# Antibody variants against a helix and loop surface of FitB

This site on the probable bacterial ribonuclease FitB posed a mixed chemical problem. Its helices and loops presented charged side chains and exposed backbone beside nonpolar patches, so an antibody had to cover the greasy surface without stranding polar groups.

Target sequence: MYLLDTNIISELKKLDSGKIHPQVQRWAYSINLMQTKVSVVSITEIRTGILSLARKDQAQAASLDNWFTNRLLPAYRTRTLSVDTEVALICAQLHIPAKRPINDAYIAATAIAHNLTLVTRNVRDFQGLPLMLENPFE

Starting Fv: VH: QVQLVQSGAEVKKPGSSVKVSCKASGYTISDYIMHWVRQAPGQGLEWMGIINLEEDYTYYNQRFKGRVTITADESTSTAYMELSSLRSEDTAVYYCARFNDDDGSFDYWGQGTLVTVSS VL: DIVMTQTPLSLSVTPGQPASISCRSSQSLVNKFGPILLHWYLQKPGQSPQLLIYKVSNRASGVPDRFSGSGSGTDFTLKISRVEAEDVGVYYCMQASYGLVTFGQGTKLEIK

Predicted complex (target, then binder):
């Protein structure tokens, strides 16, 4: 079972046109995407990115918002994992001995709490943590 | 109006290299993925690889065992395909083709470049 | 690698008669979150290939409605309801899934 990092969710959007990186496309076809999960933290990151883009390129932001609202959120309605107390307590431990970027820590803590393999482009950001990592770009 | 114009026919000896150019006009070359496809005489189409300038990557058909290199120069709006260690089996017409983001297909093709490999 | 197998490899058709071309993939082309990236091209004599059908069943701009595509999974079909002289050439199916692009062998259509 997989938890998708934000950068993987963004790349998977490109399956519609086939503009997706060829190795990620191959990976996506090799797994059951209906069994993947996402964190509410990634939902926030994507929405924040869309709102930020709207200040610079309203047309592109509107297109991404349509995909977000009409494709992403419905597809993950029952597969979006919240930050509960267990996730929060694990996240707190990940800041010891050295503080990490807060969103990365919550995403990693979600994967740990649910015994999920974290799928990410940035495996270096999570090295040494007690979770399984997978990078479909490689 | 979108147009892809390729370099002229070439005759090469086995073991040498060839570099085919594809000049794009009517659009910004970095906005679209460029594919390369070849066709041996009397045969079908064979995919060679891609360049994505926007995302800064290339990806090649492994059947060429690292003999293919695809590059592009945004300042001249030109893509290039280089095939090294040429063999007689590499005699073919080589095409560049633009990837259409809307339908996921190739909407514009170059006119083709005949490369003949003979001793 | 995904192998695309076309049948027949050649066909001769009397003008006005239907034609059907089959394309079979070695693996399912079903994309769980998106459309099936299976396309059909026509290469007329002396020309570069040109798009006919994209994503299984969508006609490209300017393609007559006598051309239609169908299928799913591993089996796909291009149909021409009434063949005309201008339809002469080689028809290719192409898949763009699994990180590779592969073409069928081609089907040469000739007028009888």
């Amino acid at each position: 079972m997989y938890l998708l990092d934000t950068n993987i969710i963004s790349e998977l959007k490109k399956l519609d046109s086939g503009k997706i990186h060829p190795q990620v496309q191959r990976w996506a076809y090799s797994i059951n995407l209906m069994q993947t999960k996402v964190s509410v933290v990634s939902i926030t990151e994507i929405r924040t990115g869309i709102l930020s883009l709207a200040r610079k390129d309203q047309a592109q932001a509107a297109s991404l918002d349509n995909w977000f609202t009409n494709r992403l959120l419905p597809a993950y309605r029952t597969r979006t994992l919240s930050v509960d107390t267990e996730v929060a307590l694990i996240c707190a431990q990940l800041h010891i001995p050295a503080k990490r970027p807060i969103n990365d820590a919550y995403i990693a803590a979600t994967a740990i709490a649910h015994n999920l393999t974290l799928v990410t482009r940035n495996v270096r950001d999570f090295q040494g943590l007690p979770l399984m990592l997978e990078n479909p770009f490689e | 109006q979108v147009q892809l114009v390729q370099s002229g026919a070439e005759v090469k000896k086995p073991g040498s290299s060839v570099k085919v150019s594809c000049k794009a006009s009517g659009y910004t070359i970095s906005d679209y993925i460029m594919h390369w496809v070849r066709q041996a005489p009397g045969q079908g189409l064979e995919w060679m690889g891609i360049i994505n300038l926007e995302e800064d990557y290339t990806y090649y058909n492994q059947r060429f065992k690292g003999r293919v290199t695809i590059t592009a120069d945004e300042s001249t709006s030109t893509a290039y395909m280089e095939l090294s260690s040429l063999r007689s089996e590499d005699t073919a017409v080589y095409y560049c083709a633009r990837f259409n983001d809307d339908d996921g297909s190739f909407d514009y093709w170059g006119q083709g470049t005949l490369v003949t490999v003979s001793s | 690698d995904i192998v695309m197998t076309q049948t027949p490899l050649s066909l001769s058709v009397t003008p006005g008669q239907p034609a059907s071309i089959s394309c079979r993939s070695s693996q399912s082309l079903v994309n769980k979150f998106g459309p099936i990236l299976l396309h059909w091209y026509l290469q007329k004599p002396g020309q570069s290939p040109q798009l006919l059908i994209y994503k299984v069943s969508n006609r490209a701009s300017g393609v007559p409605d006598r051309f239609s595509g169908s299928g799913s999974g591993t089996d796909f079909t291009l149909k021409i309801s009434r063949v005309e002289a201008e339809d002469v050439g080689v028809y290719y199916c192409m898949q763009a899934s699994y990180g590779l692009v592969t073409f069928g062998q081609g089907t040469k259509l000739e007028i009888k």

All structures and outcomes were computed rather than measured, and may be mistaken. Numbering is sequential along each chain. Antibody residues carry a VH or VL label, and the rest belong to FitB.

In the starting model, the first reference, VH Glu54 and VH Asp101 formed salt bridges with Lys19, and VH Glu55 with Lys14. VH also covered Pro22, while VL reached Asp16, Gln25, Tyr29 and Leu33.

## 1. VH E54R/Y57R and VL G34Y

VH E54R/Y57R with VL G34Y was predicted to bind far worse. In the reference, VH Glu54 paired with Lys19, VH Tyr57 lay against His21 and Pro22, and VL Gly34 grazed Asp16. The mutant could not be placed reliably; charge repulsion and lost ring packing were both plausible causes.

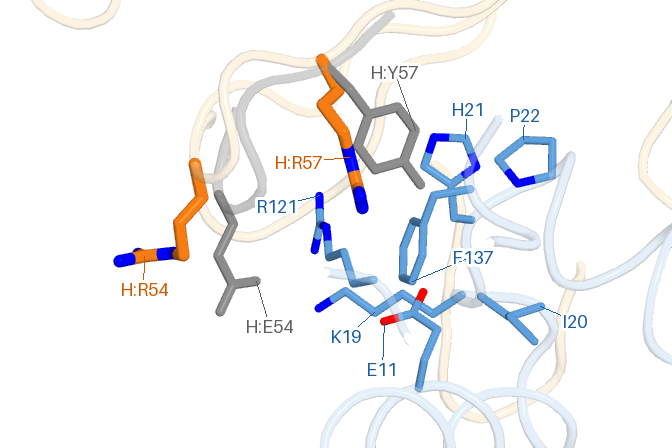
VH E54R/Y57R overlaid on the reference pose near Lys19, His21 and Pro22, with old side chains gray, new ones orange and FitB residues blue. Only one of the repeated predictions is pictured each time, with dashes for its possible hydrogen bonds; a bond that most other predictions lack is treated as absent in the text.

## 2. VL Y98F/G99Y

The calculation strongly disfavored VL Y98F/G99Y. VL Tyr98 had rested on Tyr29 and made a backbone hydrogen bond to Arg26, while the VL Gly99 backbone bonded to Gln25. No dependable pose emerged. Since phenylalanine keeps the ring, crowding at the former glycine seemed the likelier problem.

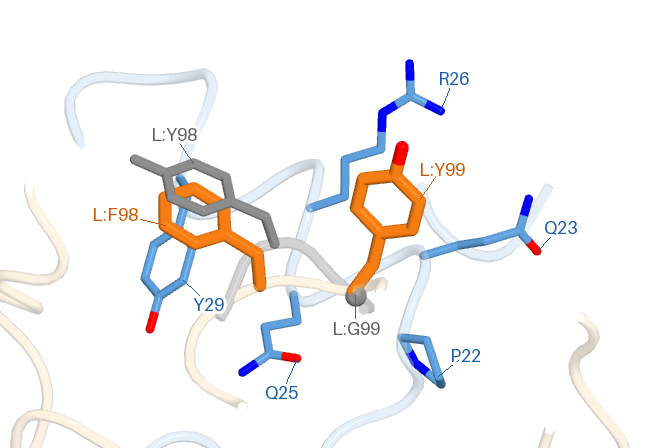
VL Y98F/G99Y beside Gln25, Arg26 and Tyr29.

## 3. VH Y57I

VH Y57I alone was expected to reduce affinity sharply. The tyrosine had covered His21 and Pro22, and with isoleucine the binding geometry became uncertain. Hydrophobicity was apparently not enough, perhaps because a branched side chain cannot reproduce a ring's broad, flat face.

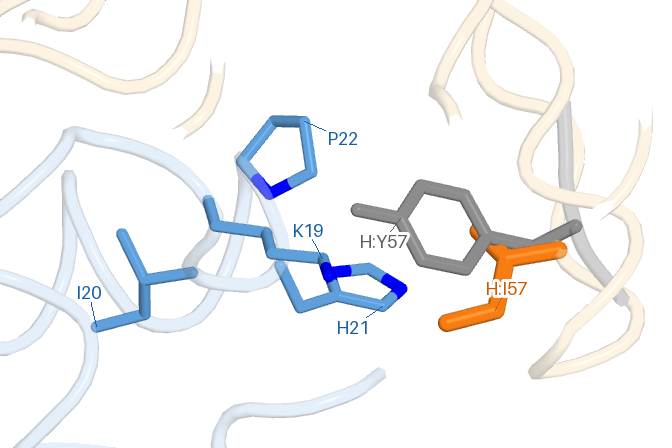
VH Y57I beside His21 and Pro22.

## 4. VH Y59Q

VH Y59Q was predicted to be damaging. The tyrosine had done two jobs, contacting Pro22 and Gln23 while hydrogen bonding to Arg26. Glutamine can form hydrogen bonds but probably offered too little packing surface, although no trustworthy pose was available to show this.

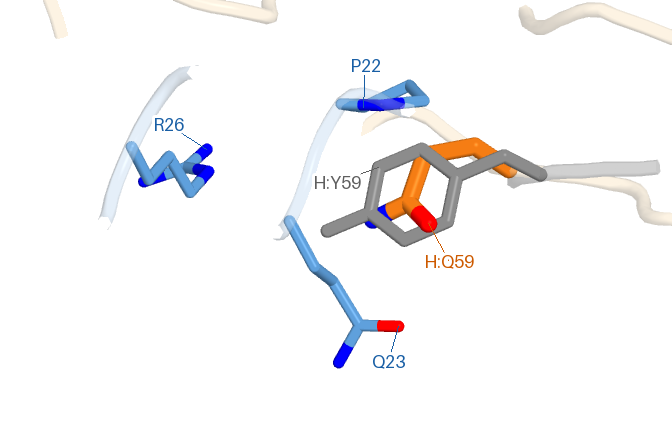
VH Y59Q near Pro22, Gln23 and Arg26.

## 5. VL Y98N

VL Y98N was predicted to bind better and became the reference. Asparagine kept contact with Tyr29 but lost the backbone bond to Arg26. Tyr29 exchanged packing with VL Asn31 and VL Ser97 for packing with VL Ile2, and gained hydrogen bonds to VL Gln27 and the VL Ser28 backbone. The smaller residue may have let VL settle more snugly around this ring.

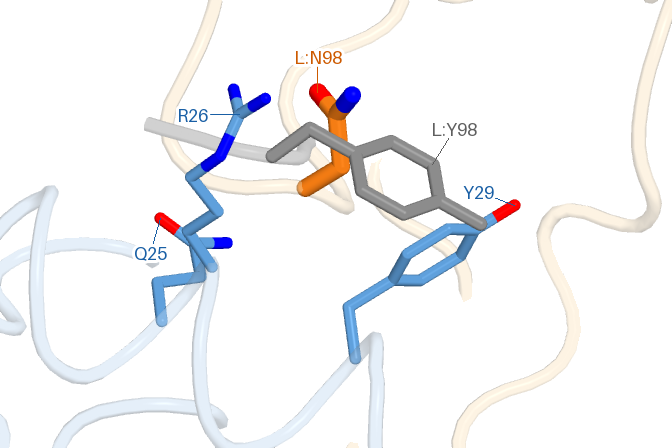
VL Y98N near Gln25, Arg26 and Tyr29.

## 6. VH F99Q and VL K32L

VH F99Q with VL K32L was expected to enhance affinity, and both were carried forward. VH Phe99 had leaned on Gly18 and Lys19, whereas glutamine hydrogen bonded to the Gly18 backbone. VH Gly104 gained a backbone-to-backbone bond with Ser17, though VH Ile33 left Lys19. VL Leu32 packed against Leu33, which the lysine had only brushed. Either chemical match, polar or nonpolar, could have supplied the gain.

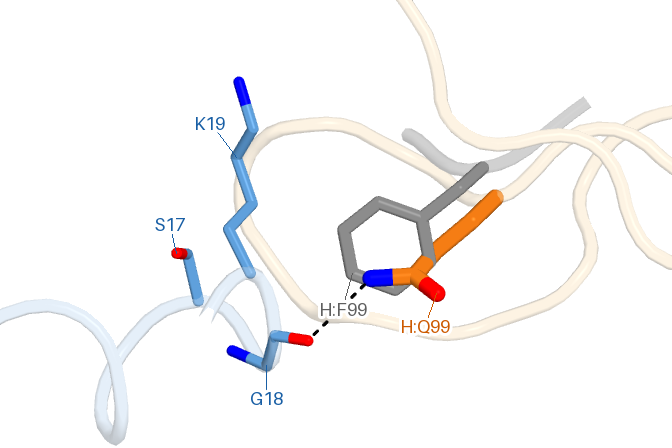
VH F99Q beside Ser17, Gly18 and Lys19.

## 7. VL S97D/G99M

VL S97D/G99M was expected to hurt badly. The VL Ser97 backbone had bonded to Gln25, and VL Gly99 had lightly touched Pro22, Gln25 and Arg26. With no credible pose, the cause remained a guess: methionine may have crowded the helix, or aspartate may have buried an unpaired charge.

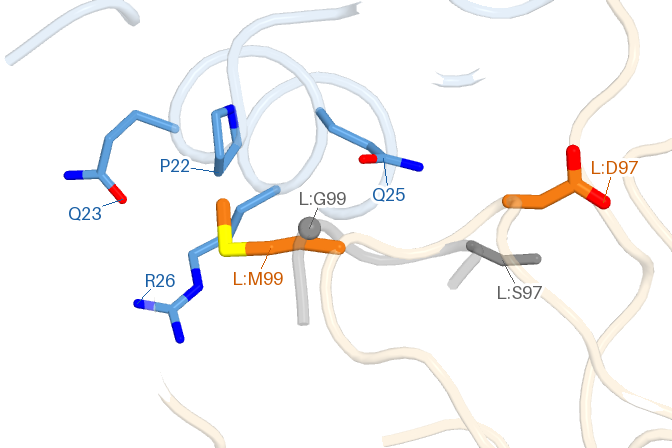
VL S97D/G99M near Pro22, Gln25 and Arg26.

## 8. VH Y59E and VL G34K/N98H

Far worse binding was predicted for VH Y59E with VL G34K/N98H. These mutations removed the ring covering Pro22 and Gln23, added a long side chain near Leu15 and Asp16, and altered a partner of Tyr29. The new contacts were unresolved, but mutant 4 made the loss of VH Tyr59 a likely contributor.

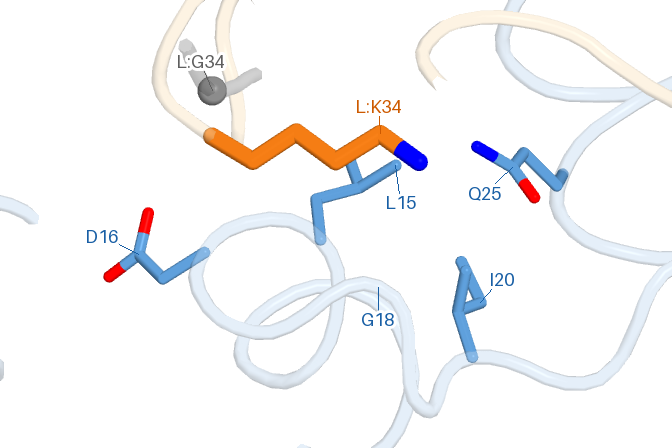
VL G34K overlaid on the reference pose near Leu15 and Asp16.

## 9. VL L32Y/F33K/S97N

The calculation favored VL L32Y/F33K/S97N, which became the reference. VL Tyr32 kept the leucine's contact with Leu33 and also reached Leu15. VL Lys33 found no stable partner, giving up the phenylalanine's packing on Leu12, Leu15 and Leu33, and VL Asn97 lacked the serine's backbone bond to Gln25.

Gains elsewhere may have helped outweigh those losses. VL Asn31 packed against Tyr29 and bonded to its backbone, and VH Ile33 returned to Lys19.

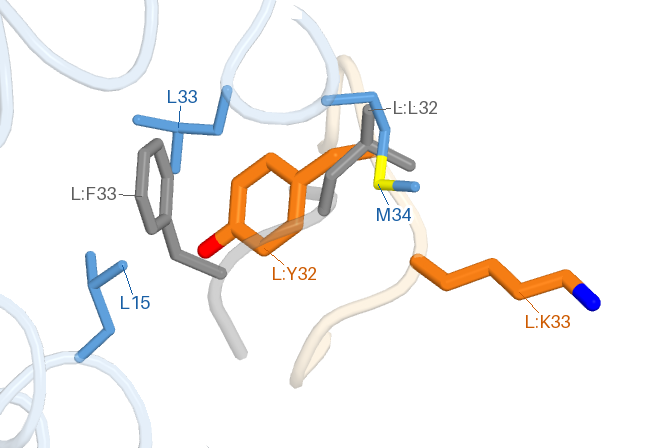
VL L32Y/F33K near Leu15, Leu33 and Met34, with the previous binder overlaid on the new pose.

## 10. VL Y32L/P35S/N97S

VL Y32L/P35S/N97S was expected to reduce affinity. VL Leu32 still reached Leu15 and Leu33, VL Ser35 added a hydrogen bond to Asp16 where proline had only packed, and VL Ser97 regained its backbone bond to Gln25. However, VL Asn31 lost its hold on Tyr29 and Ile31, and VL Lys33, now against Asp16, approached the like charge of Arg71. These indirect costs possibly exceeded the local gains.

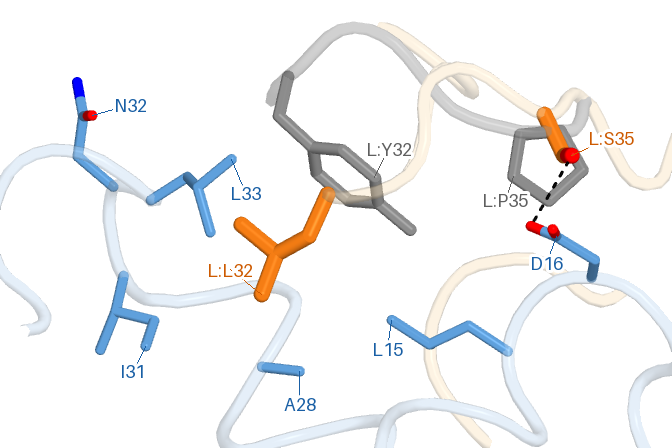
VL Y32L/P35S near Leu15, Asp16 and Leu33, with the reference overlaid on the mutant pose.

## 11. VL Y32L/P35S/N98H

VL Y32L/P35S/N98H was predicted to be severely damaging. VL Leu32 contacted Leu15, Ala28 and Leu33, VL Ser35 again bonded to Asp16, and VL His98 stayed on Tyr29. Yet Tyr29 lost both VL Ile2 and VL Ser28, and VH Ile33 left Lys19. Comparison with mutant 10 cast suspicion on histidine, although the two also differed at VL position 97.

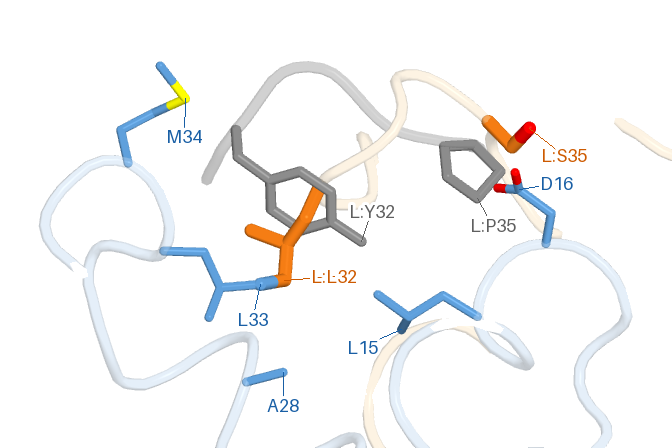
VL Y32L/P35S beside Leu15, Asp16, Ala28 and Leu33.

## 12. VL K33F

The single reversion VL K33F was disfavored by the calculation. Unlike lysine, phenylalanine packed against Leu12, Leu33 and Tyr76, and its backbone bonded to Arg71. Meanwhile VL Asn31 lost its packing and backbone bond with Tyr29, and VH Ile33 lost Lys19. Seating the ring at this edge seemed to come at the expense of more useful contacts.

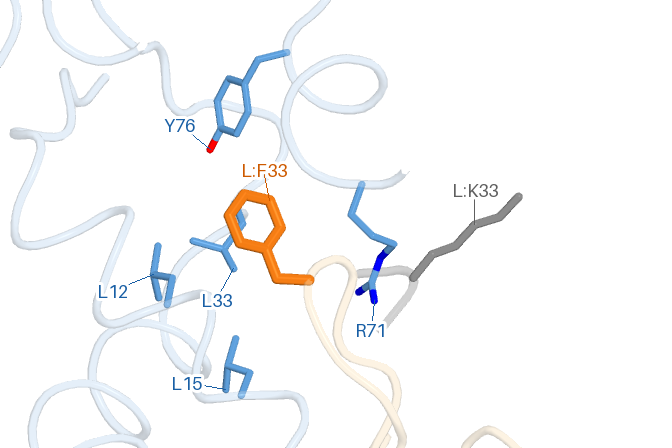
VL K33F near Leu12, Leu33, Arg71 and Tyr76, with the reference overlaid on the mutant pose.

## 13. VH D101E and VL L37R/G99Y

A large drop in affinity was expected from VH D101E with VL L37R/G99Y. VH Asp101 had formed a salt bridge with Lys19, VL Leu37 had skimmed Leu15, Asp16, Gly18 and Gln25, and the VL Gly99 backbone had bonded to Gln25. All the replacements were larger, suggesting crowding, but the modelled complex was too uncertain to assign blame.

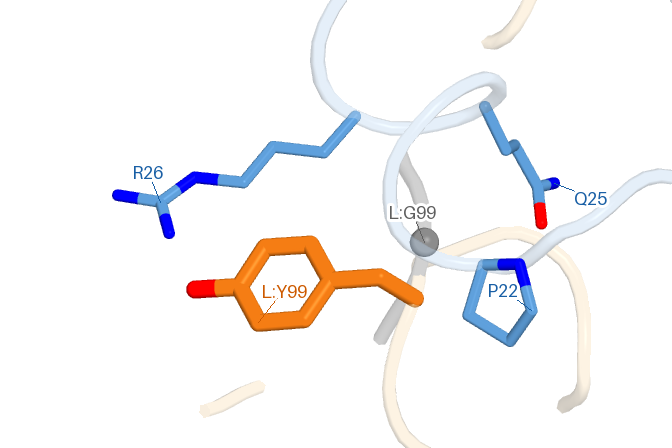
VL G99Y near Pro22, Gln25 and Arg26.

## 14. VH Y57G and VL Y32L/L37Y

VH Y57G with VL Y32L/L37Y was predicted to bind much worse. It stripped the ring from His21 and Pro22, shrank the side chain over Leu15 and Leu33, and added bulk near Gly18. No convincing pose resulted. Judging from mutant 3, losing VH Tyr57 could have explained much of this.

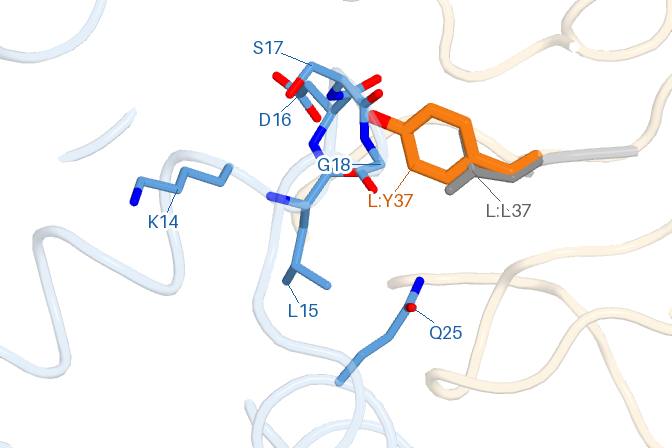
VL L37Y overlaid on the reference pose near Leu15, Asp16, Gly18 and Gln25.

## 15. VL K33F/N97S

VL K33F/N97S was predicted to be tolerated, about level with the reference, which was retained. Phenylalanine met Leu12, Ala28, Ile31 and Leu33 and made a backbone bond to Arg71, while the losses seen in mutant 12 recurred. Serine, the only sequence difference from that mutant, appeared to compensate, perhaps through its restored backbone bond to Gln25.

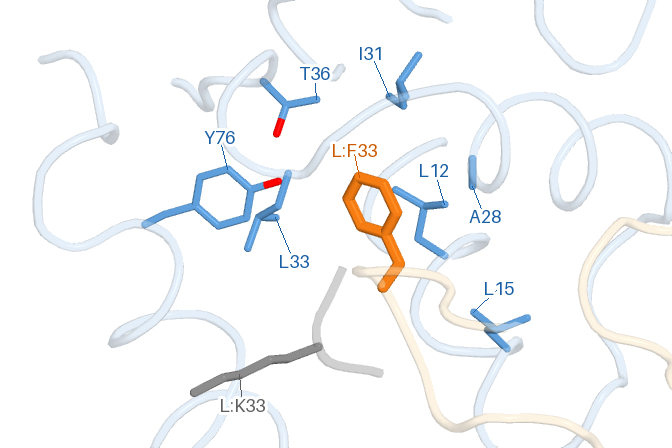
VL K33F near Leu12, Ala28, Ile31 and Leu33, with the reference overlaid on the mutant pose.

## What the predictions favored

Mutant 9 ranked best overall and was predicted to bind far better than the start, with a confidently modelled interface. It carried VH F99Q and VL K32Y/F33K/S97N/Y98N.

Final Fv: VH: QVQLVQSGAEVKKPGSSVKVSCKASGYTISDYIMHWVRQAPGQGLEWMGIINLEEDYTYYNQRFKGRVTITADESTSTAYMELSSLRSEDTAVYYCARQNDDDGSFDYWGQGTLVTVSS VL: DIVMTQTPLSLSVTPGQPASISCRSSQSLVNYKGPILLHWYLQKPGQSPQLLIYKVSNRASGVPDRFSGSGSGTDFTLKISRVEAEDVGVYYCMQANNGLVTFGQGTKLEIK

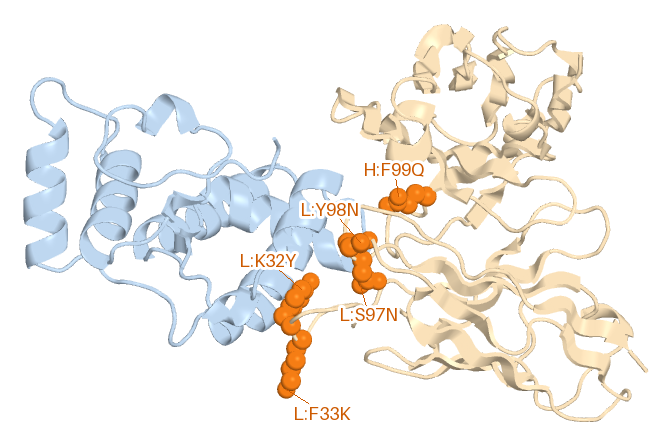
The final complex, with FitB pale blue, the antibody pale orange and side chains that differ from the start as orange spheres.

The clearest preferences were for tyrosines at VH 57 and 59 over Pro22, and for asparagine at VL 98 beside Tyr29. The best model also kept acidic residues at VH 54, 55 and 101 facing Lys14 and Lys19, though none was tested alone. Combined mutations supported a polar amide at VH 99 for the Gly18 backbone and a tyrosine at VL 32 spanning Leu15 and Leu33.

Every mutant that enlarged VL Gly34, VL Leu37 or VL Gly99 was strongly disfavored, always alongside other mutations, so the predictions argued tentatively against bulk there. They also gave no net reward for a ring at VL 33 or for the combinations adding a hydrogen bond at VL 35. They favored preserving the contacts of VL Ile2, VL Ser28, VL Asn31 and VL Asn98 around Tyr29 over adding new ones at their expense.